# Fitting a nanobody around a target leucine

One leucine, on a loop between helices, sits at the centre of this site, where the binder's framework and binding loops meet. It belongs to a DUF3791 domain-containing protein from Prevotellaceae, and the binder is a 125-residue nanobody. All structures and outcomes here are computed predictions, untested by experiment.

Target sequence: MLRDSQLWMKIGRVCALLAERLDISPERAFDIFQNSKTCDLLHDERSLLYLMSDRYIVEDVVNEIALQA

Starting nanobody: DVQLVESGGGLVQPGGSLRLSCAASGRTISTYIMGWFRQAPGKEREFVVAIDRDGQTYDAVSLEGRFTISRDNAKNTVYLQINSLRPEDTAVYYCASRQEDYPSSDYYDEPSVYWGQGTLVTVSS

Predicted starting complex, target first:
Amino acid sequence: MLRDSQLWMKIGRVCALLAERLDISPERAFDIFQNSKTCDLLHDERSLLYLMSDRYIVEDVVNEIALQA
Amino acid sequence: DVQLVESGGGLVQPGGSLRLSCAASGRTISTYIMGWFRQAPGKEREFVVAIDRDGQTYDAVSLEGRFTISRDNAKNTVYLQINSLRPEDTAVYYCASRQEDYPSSDYYDEPSVYWGQGTLVTVSS
Repeated sequence: MLRDSQLWMKIGRVCALLAERLDISPERAFDIFQNSKTCDLLHDERSLLYLMSDRYIVEDVVNEIALQA
Repeated sequence: DVQLVESGGGLVQPGGSLRLSCAASGRTISTYIMGWFRQAPGKEREFVVAIDRDGQTYDAVSLEGRFTISRDNAKNTVYLQINSLRPEDTAVYYCASRQEDYPSSDYYDEPSVYWGQGTLVTVSS
């Protein structure tokens, strides 16, 4: 499905930006993203979160982590 | 086509509450995904909350549950209840709608998203 490939590419970009944002390896960034509630929302088109930019999604993950601390 | 009109914005004090409405016309929205977004001056529009046709809600993690969406399909309207208002909640709030289907043959596609004109909420500090 076309949306699935677009989402997969968006996830790749988000993880690269998250790695930069947190100064961590791409593998660690993917692990953090994959376990986040932000990731769950991004995967569910009913949430409408996918309408937000890549950088927005990165900051949403960062904010989520900050709330857990 | 769906036309969305938000209302209920205004000036409120910190700690207060406000209920926004989004009246839809042109189409019945009972099968649509409906959502609220907001845009503060100088910032990107941000996701607040969504509700699907079955009534399941999807909340932005960073907003910690202060925002509650509901739908009244009989009135073709969705609502946003905002509690414990903070100055940071000052923004133009937009209603959005997206048809939920489908399509077996969509290889290009983005479902159309329809937006309202927005209603301003100002929280005085």

The leucine is target Leu48, with charged neighbours Glu45 and Arg46 on one side and nonpolar Leu51 and Met52 on the other. Numbering is sequential along each chain, not by an antibody scheme, and residues are the binder's unless marked as the target's. Each trial modifies the reference, the best design so far, and is compared with it.

## Around target Leu48 and along CDR3

Problem: The first trial combines G35A, Y108R and D109E. Gly35 in CDR1 grazes target Leu48; in CDR3, Tyr108 grazes target Leu2 and Asp109 has no steady partner. Is the set worth making?

Solution: Probably not; binding is predicted to fall. No reliable complex emerges, and the three replacements cannot be judged separately.

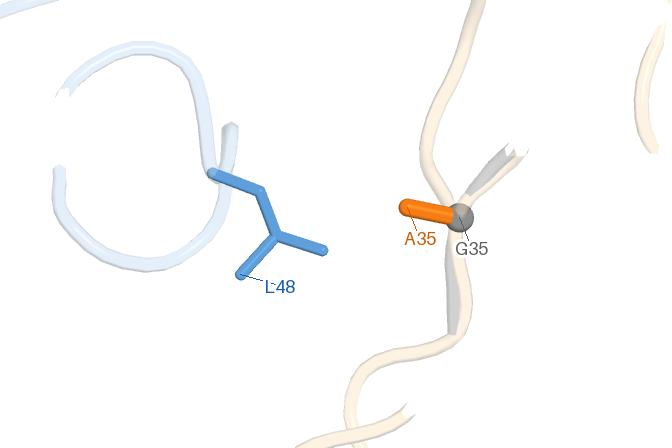
G35A laid onto the reference pose, with the old residue gray, the new one orange and target Leu48 blue. Dashes in these pictures mark polar contacts in a single prediction; the discussion ignores those that don't recur across predictions.

Problem: S104W enlarges a CDR3 serine that has no steady target contact. How would you describe its impact on binding?

Solution: Negative, the prediction suggests. The binder's placement becomes uncertain. No lost serine contact explains this, though the bulky ring may disturb the loop.

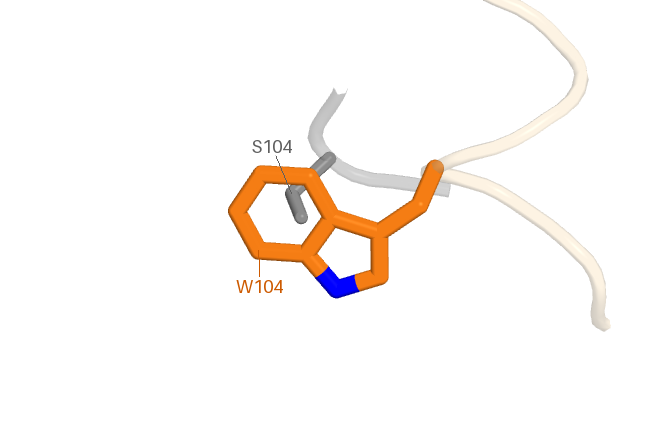
S104W, with no target residue close enough to draw.

Problem: Ala50 in CDR2 rests against target Ser47 and Leu48. Does A50F enhance binding?

Solution: No, it reduces predicted binding and leaves no dependable pose. A phenyl ring probably needs more room than this spot offers.

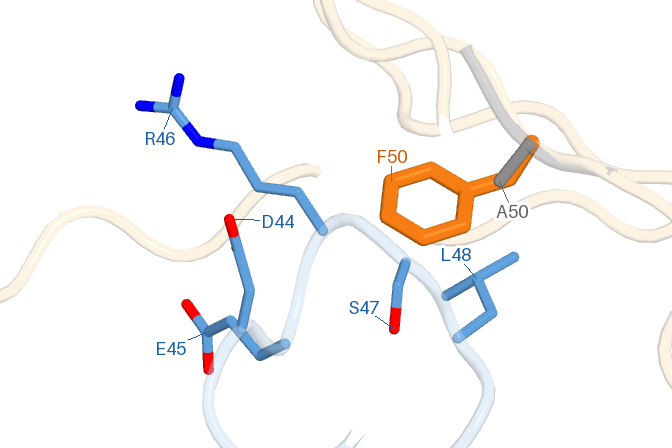
A50F laid onto the reference pose, beside target Asp44 through Leu48.

Problem: R98K comes with Y108E, both in CDR3. Arg98 forms a salt bridge with target Glu45, hydrogen-bonds to target Tyr50, touches target Leu48 and lies near target Arg3. Tyr108 grazes target Leu2. Does the pair weaken binding?

Solution: No, predicted binding looks unaffected, and the reference stays. Lys98 lies against target Leu48 and Tyr50 without the salt bridge or hydrogen bond, while Glu108 finds no partner. Less repulsion from target Arg3 may offset the losses.

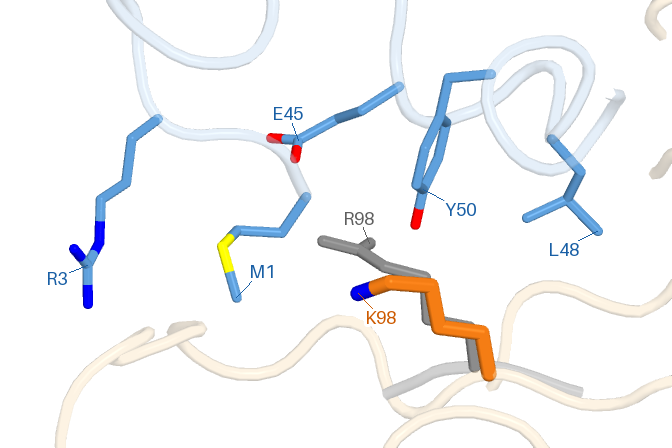
R98K among target Arg3, Glu45, Leu48 and Tyr50.

Problem: Met34 in CDR1 only brushes target Leu48, and Asp109 makes no lasting contact. Do M34V and D109Y together do anything to binding at all?

Solution: Yes, they greatly strengthen predicted binding, and this becomes the reference. The contacts do not explain why: Val34 still brushes target Leu48, Tyr109 has no steady partner, and binder Glu64 loses contact with target Leu67. An indirect effect on loop shape is possible.

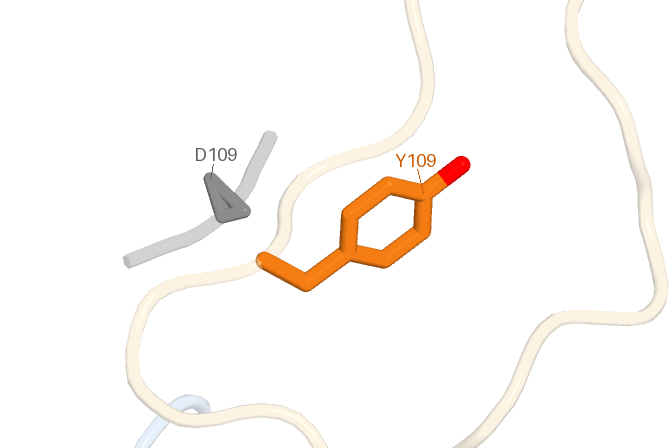
D109Y, with no target residue within drawing range.

Problem: This trial makes D52G, Y102L and Y107F. Asp52 in CDR2 forms a salt bridge with target Arg46. In CDR3, Tyr102 hydrogen-bonds to target Arg3 and Glu45, and Tyr107 leans on target Leu2. Should this count as a gain-of-binding variant?

Solution: No, it is predicted to lose binding. None of the new residues holds a contact, although Tyr58 gains one with target Asp44 and Glu110 pairs with target Arg3. These gains apparently fail to cover the losses.

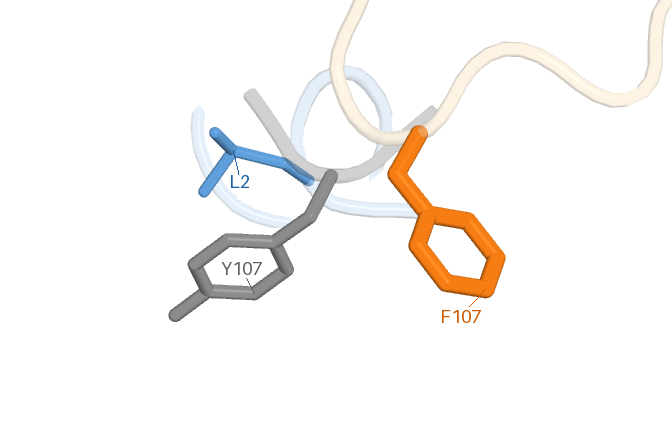
Y107F beside target Leu2.

## Facing target Ser47 and Leu48

Problem: G35I puts a branched side chain where Gly35 lightly touches target Leu48. Is it worth it?

Solution: Probably not; binding is predicted to fall sharply. The complex cannot be placed with confidence. Glycine's lack of a side chain may leave space that the target's leucine needs.

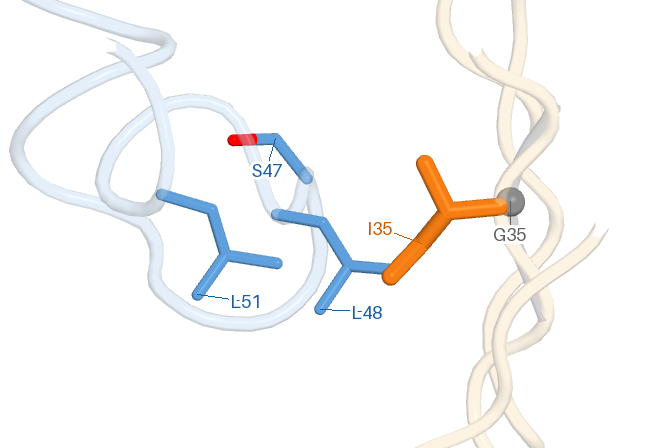
G35I laid onto the reference pose, near target Ser47, Leu48 and Leu51.

Problem: G35S offers a much smaller, polar side chain at that same spot beside target Leu48. What is its likely impact?

Solution: Strongly negative, by prediction, again without a reliable pose. Alanine, in a combination, and isoleucine also fared poorly, suggesting a need for glycine's size or backbone flexibility.

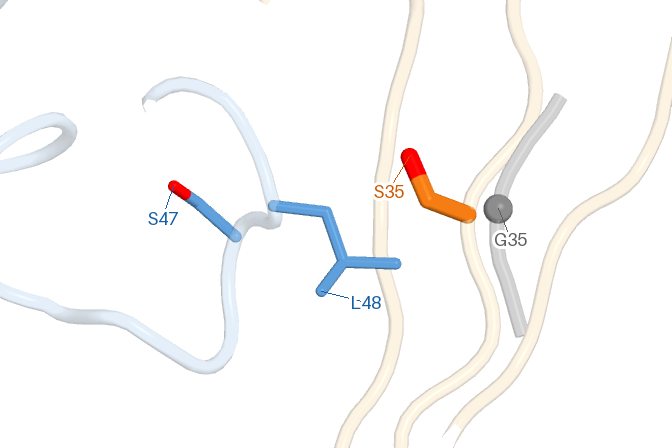
G35S beside target Ser47 and Leu48.

Problem: A50T adds a hydroxyl and a methyl group where Ala50 meets target Ser47 and Leu48. Does it enhance binding?

Solution: Yes, it enhances predicted binding and is carried forward. Thr50 keeps that packing and hydrogen-bonds to the backbone of target Arg46 and Ser47. These bonds probably outweigh the contacts lost between Phe47 and target Ser47, and between Tyr107 and target Leu2.

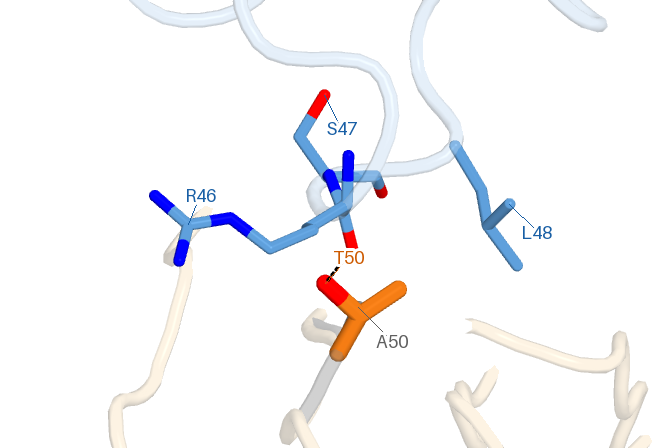
A50T with target Arg46, Ser47 and Leu48.

## The target's arginines and Leu51

Problem: T31N, E100D and Y109D arrive together. Glu100 in CDR3 lies against target Arg46, while Thr31 in CDR1 and Tyr109 lack steady contacts. Do they weaken binding?

Solution: No, they are predicted to strengthen it, and all enter the reference, restoring the original Asp109. Its backbone hydrogen-bonds to target Arg3, Asp100 only skims target Arg46, and Asn31 has no partner. Nearby, Asp101 gains a salt bridge with target Arg3 while approaching the like-charged target Glu45, Tyr102 meets target Arg46, and Tyr108 leaves target Leu2. CDR3 may have settled more favorably, but no single replacement earns the credit.

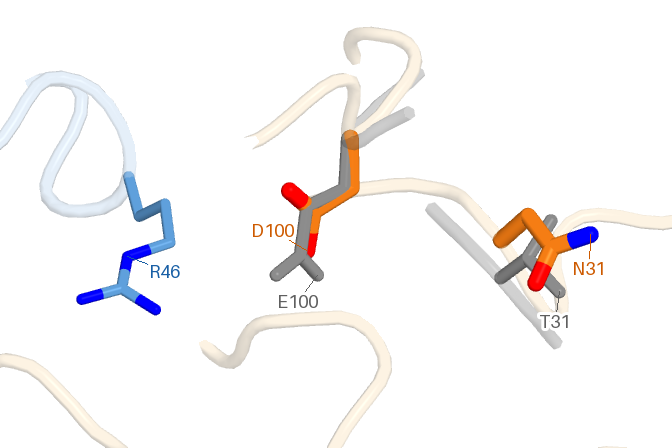
E100D and T31N, shown with target Arg46.

Problem: Val113 in CDR3 sits against target Leu51. Does V113D do anything to binding?

Solution: Yes, it severely weakens predicted binding, and no trustworthy pose remains. The likely cost is pressing a charge against a leucine, which cannot replace the water around a carboxylate.

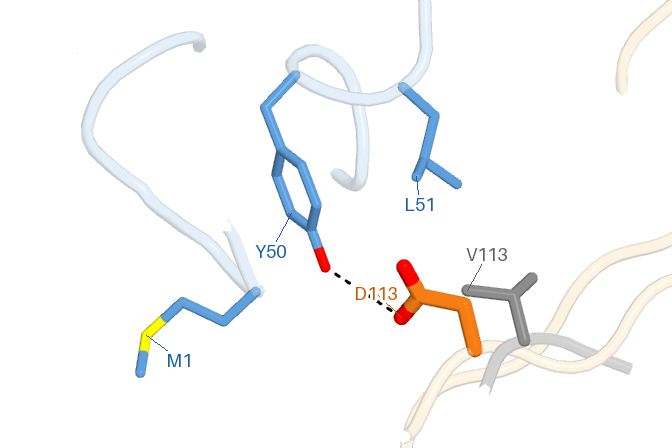
V113D near target Met1, Tyr50 and Leu51.

Problem: Consider T50I, D100I and Y108L. Thr50 bonds to the backbone of target Arg46 and Ser47, while Asp100 and Tyr108 graze target Arg46 and Arg3, respectively. Is this a gain-of-binding variant?

Solution: No, a large loss is predicted, with the pose unresolved. Isoleucine is larger than threonine and lacks its hydroxyl, a plausible cause, though the other replacements may contribute.

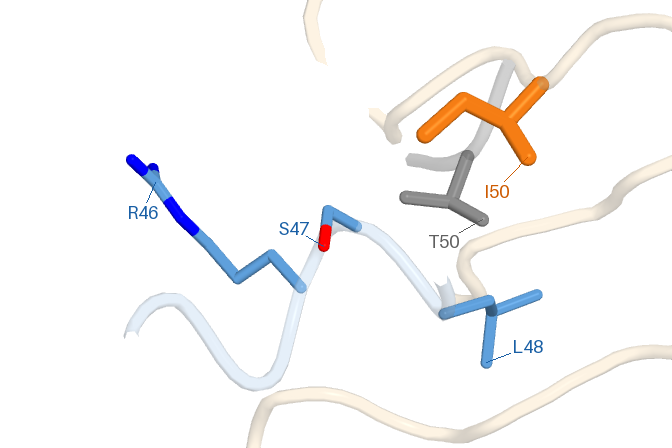
T50I with target Arg46, Ser47 and Leu48.

## CDR3 and the target's amino terminus

Problem: D101Q, D106N and D109F each remove a negative charge. Asp101 pairs with target Arg3 near target Glu45, Asp106 bonds to the backbone of the like-charged target Asp4, and the Asp109 backbone bonds to target Arg3. Are they worth making?

Solution: Probably not; predicted binding drops steeply. All three positions lose steady contact, and Glu44 leaves target Tyr56. The aspartates' bonds seem to matter more than any repulsion they bring.

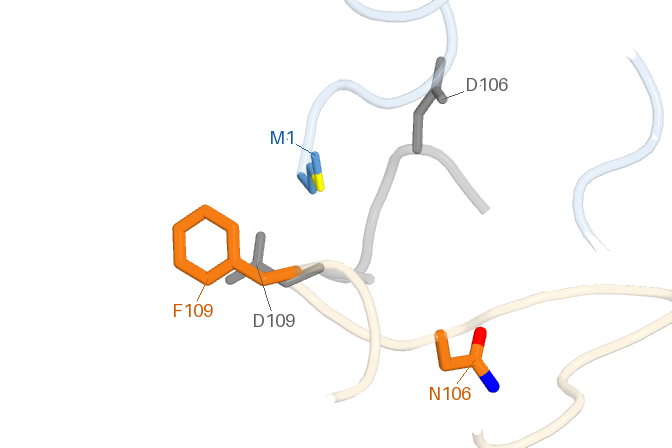
D106N and D109F near target Met1, with the old binder laid onto the new pose.

Problem: This trial makes I33V, S105P and Y108Q. Ile33 in CDR1 contacts target Arg46 and Leu48, while Ser105 and Tyr108 just reach target Arg3. How would you describe the impact?

Solution: Negative, according to the prediction. The contacts offer no explanation, since those at all three positions persist and Ser104 even gains hydrogen bonds to target Arg3 and Glu45.

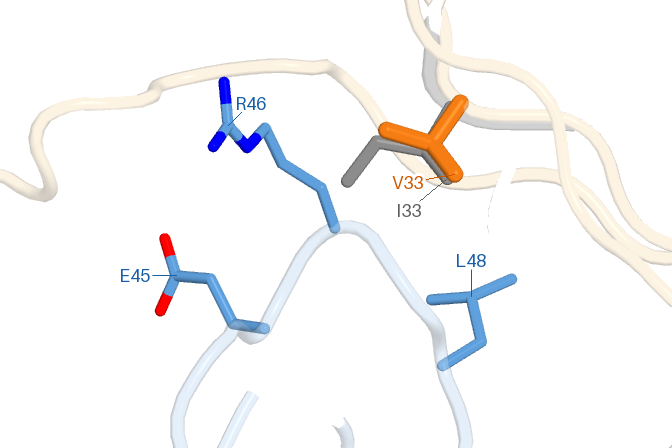
I33V beside target Glu45, Arg46 and Leu48.

## Around target Arg46 and Arg3

Problem: I33Q is paired with Y58L. Ile33 touches target Arg46 and Leu48. Tyr58 in CDR2 spans target Leu41, Asp44, Arg46 and Ser47, hydrogen-bonding to the arginine. Does the pair enhance binding?

Solution: No, it greatly reduces predicted binding and gives no convincing complex. Glutamine brings polarity to a packing position, and leucine lacks tyrosine's broad ring and hydroxyl. Either could be responsible.

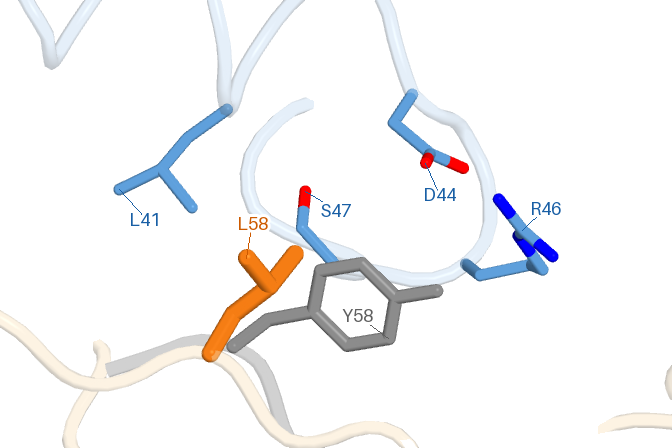
Y58L laid onto the reference pose, with target Leu41, Asp44, Arg46 and Ser47.

Problem: Asp101 forms a salt bridge with target Arg3 but sits close to the negative target Glu45. Does D101S weaken binding?

Solution: Yes, it is predicted to. Ser101 holds no steady contact, Val61 loses target Lys37, and Glu110 loses its hydrogen bond to target Tyr50. This lone replacement suggests that the salt bridge outweighs the neighbouring repulsion.

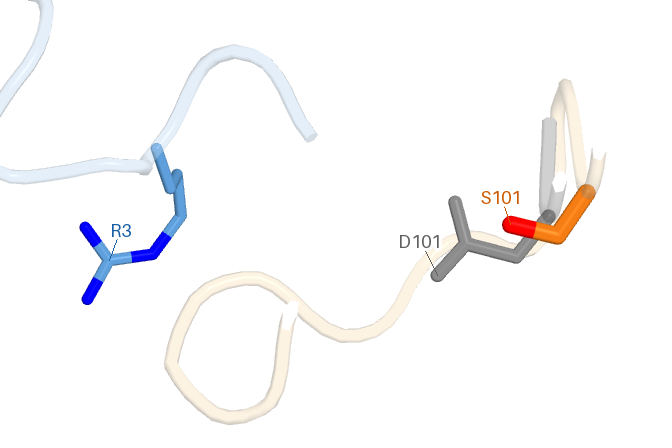
D101S beside target Arg3.

Problem: D52E lengthens the acid paired with target Arg46, and D101N neutralizes the one paired with target Arg3. Do they affect binding at all?

Solution: Yes, predicted binding is far weaker. Glu52 keeps its salt bridge but approaches the negative target Asp44, while Asn101 merely grazes target Glu45. Tyr58 gains a hydrogen bond to target Asp44, and Glu44 leaves target Tyr56. New repulsion may compound the lost charge pair.

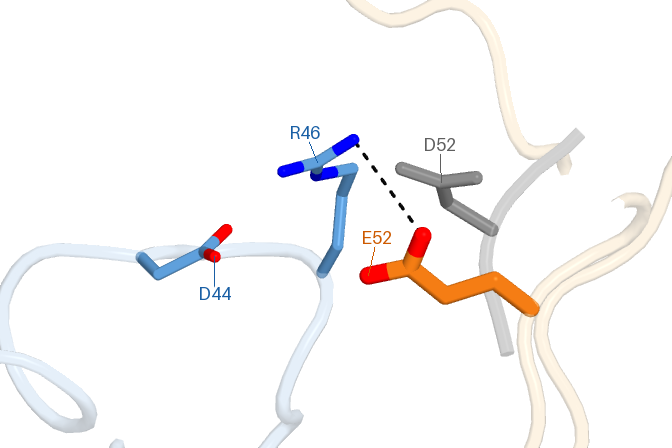
D52E with target Asp44 and Arg46.

Problem: T50K replaces the threonine that touches target Ser47 and Leu48 and bonds to the backbone of target Arg46 and Ser47. Should it be considered a gain-of-binding variant?

Solution: No, it is predicted to lose heavily, with no credible pose. Lysine is probably too long for this spot, and its charge may be unwelcome beside target Arg46.

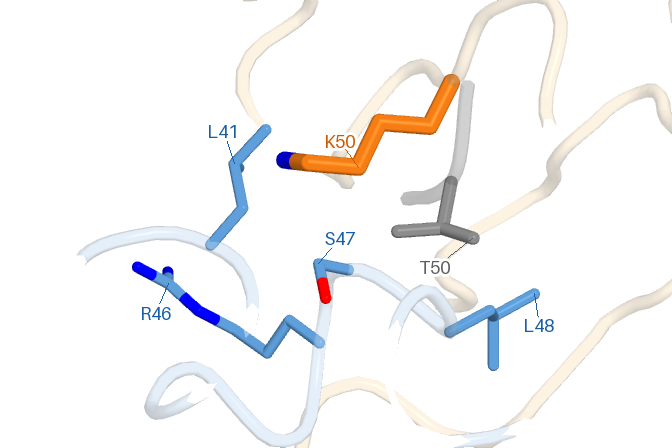
T50K among target Leu41, Arg46, Ser47 and Leu48.

## The whole interface

The best design carries T31N, M34V, A50T and E100D. It has a confidently modelled interface and is predicted to bind far better than the start.

Final nanobody: DVQLVESGGGLVQPGGSLRLSCAASGRTISNYIVGWFRQAPGKEREFVVTIDRDGQTYDAVSLEGRFTISRDNAKNTVYLQINSLRPEDTAVYYCASRQDDYPSSDYYDEPSVYWGQGTLVTVSS

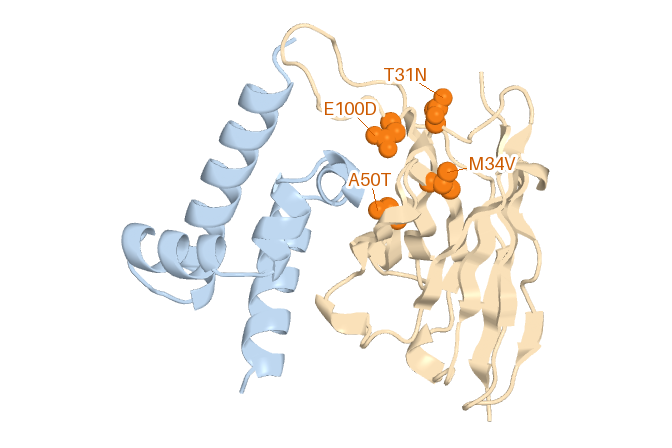
The final complex, with the target pale blue, the binder pale orange and side chains that differ from the start as orange spheres.

The predictions favor a close, largely nonpolar fit against the target from Leu48 to Met52, supplied by binder Ile33, Phe37, Phe47, Val113 and Trp115, although those aromatic residues were never varied. Beside target Leu48, they favor glycine at binder position 35 and a small residue at 50, preferably threonine, whose hydroxyl can reach the target backbone.

Around this centre, they favor matched polar partners: Asp52 and Tyr58 at target Arg46, Asp101 at target Arg3, and Asp106 at the backbone of target Asp4. Of these, only Asp101 was tested alone. Position 98 appears to accept arginine or lysine.

The predictions argue against adding a side chain at 35, bulk at 50 or tryptophan at 104, against placing an acid opposite target Leu51, and against stripping CDR3 of the negative charge that meets target Arg3.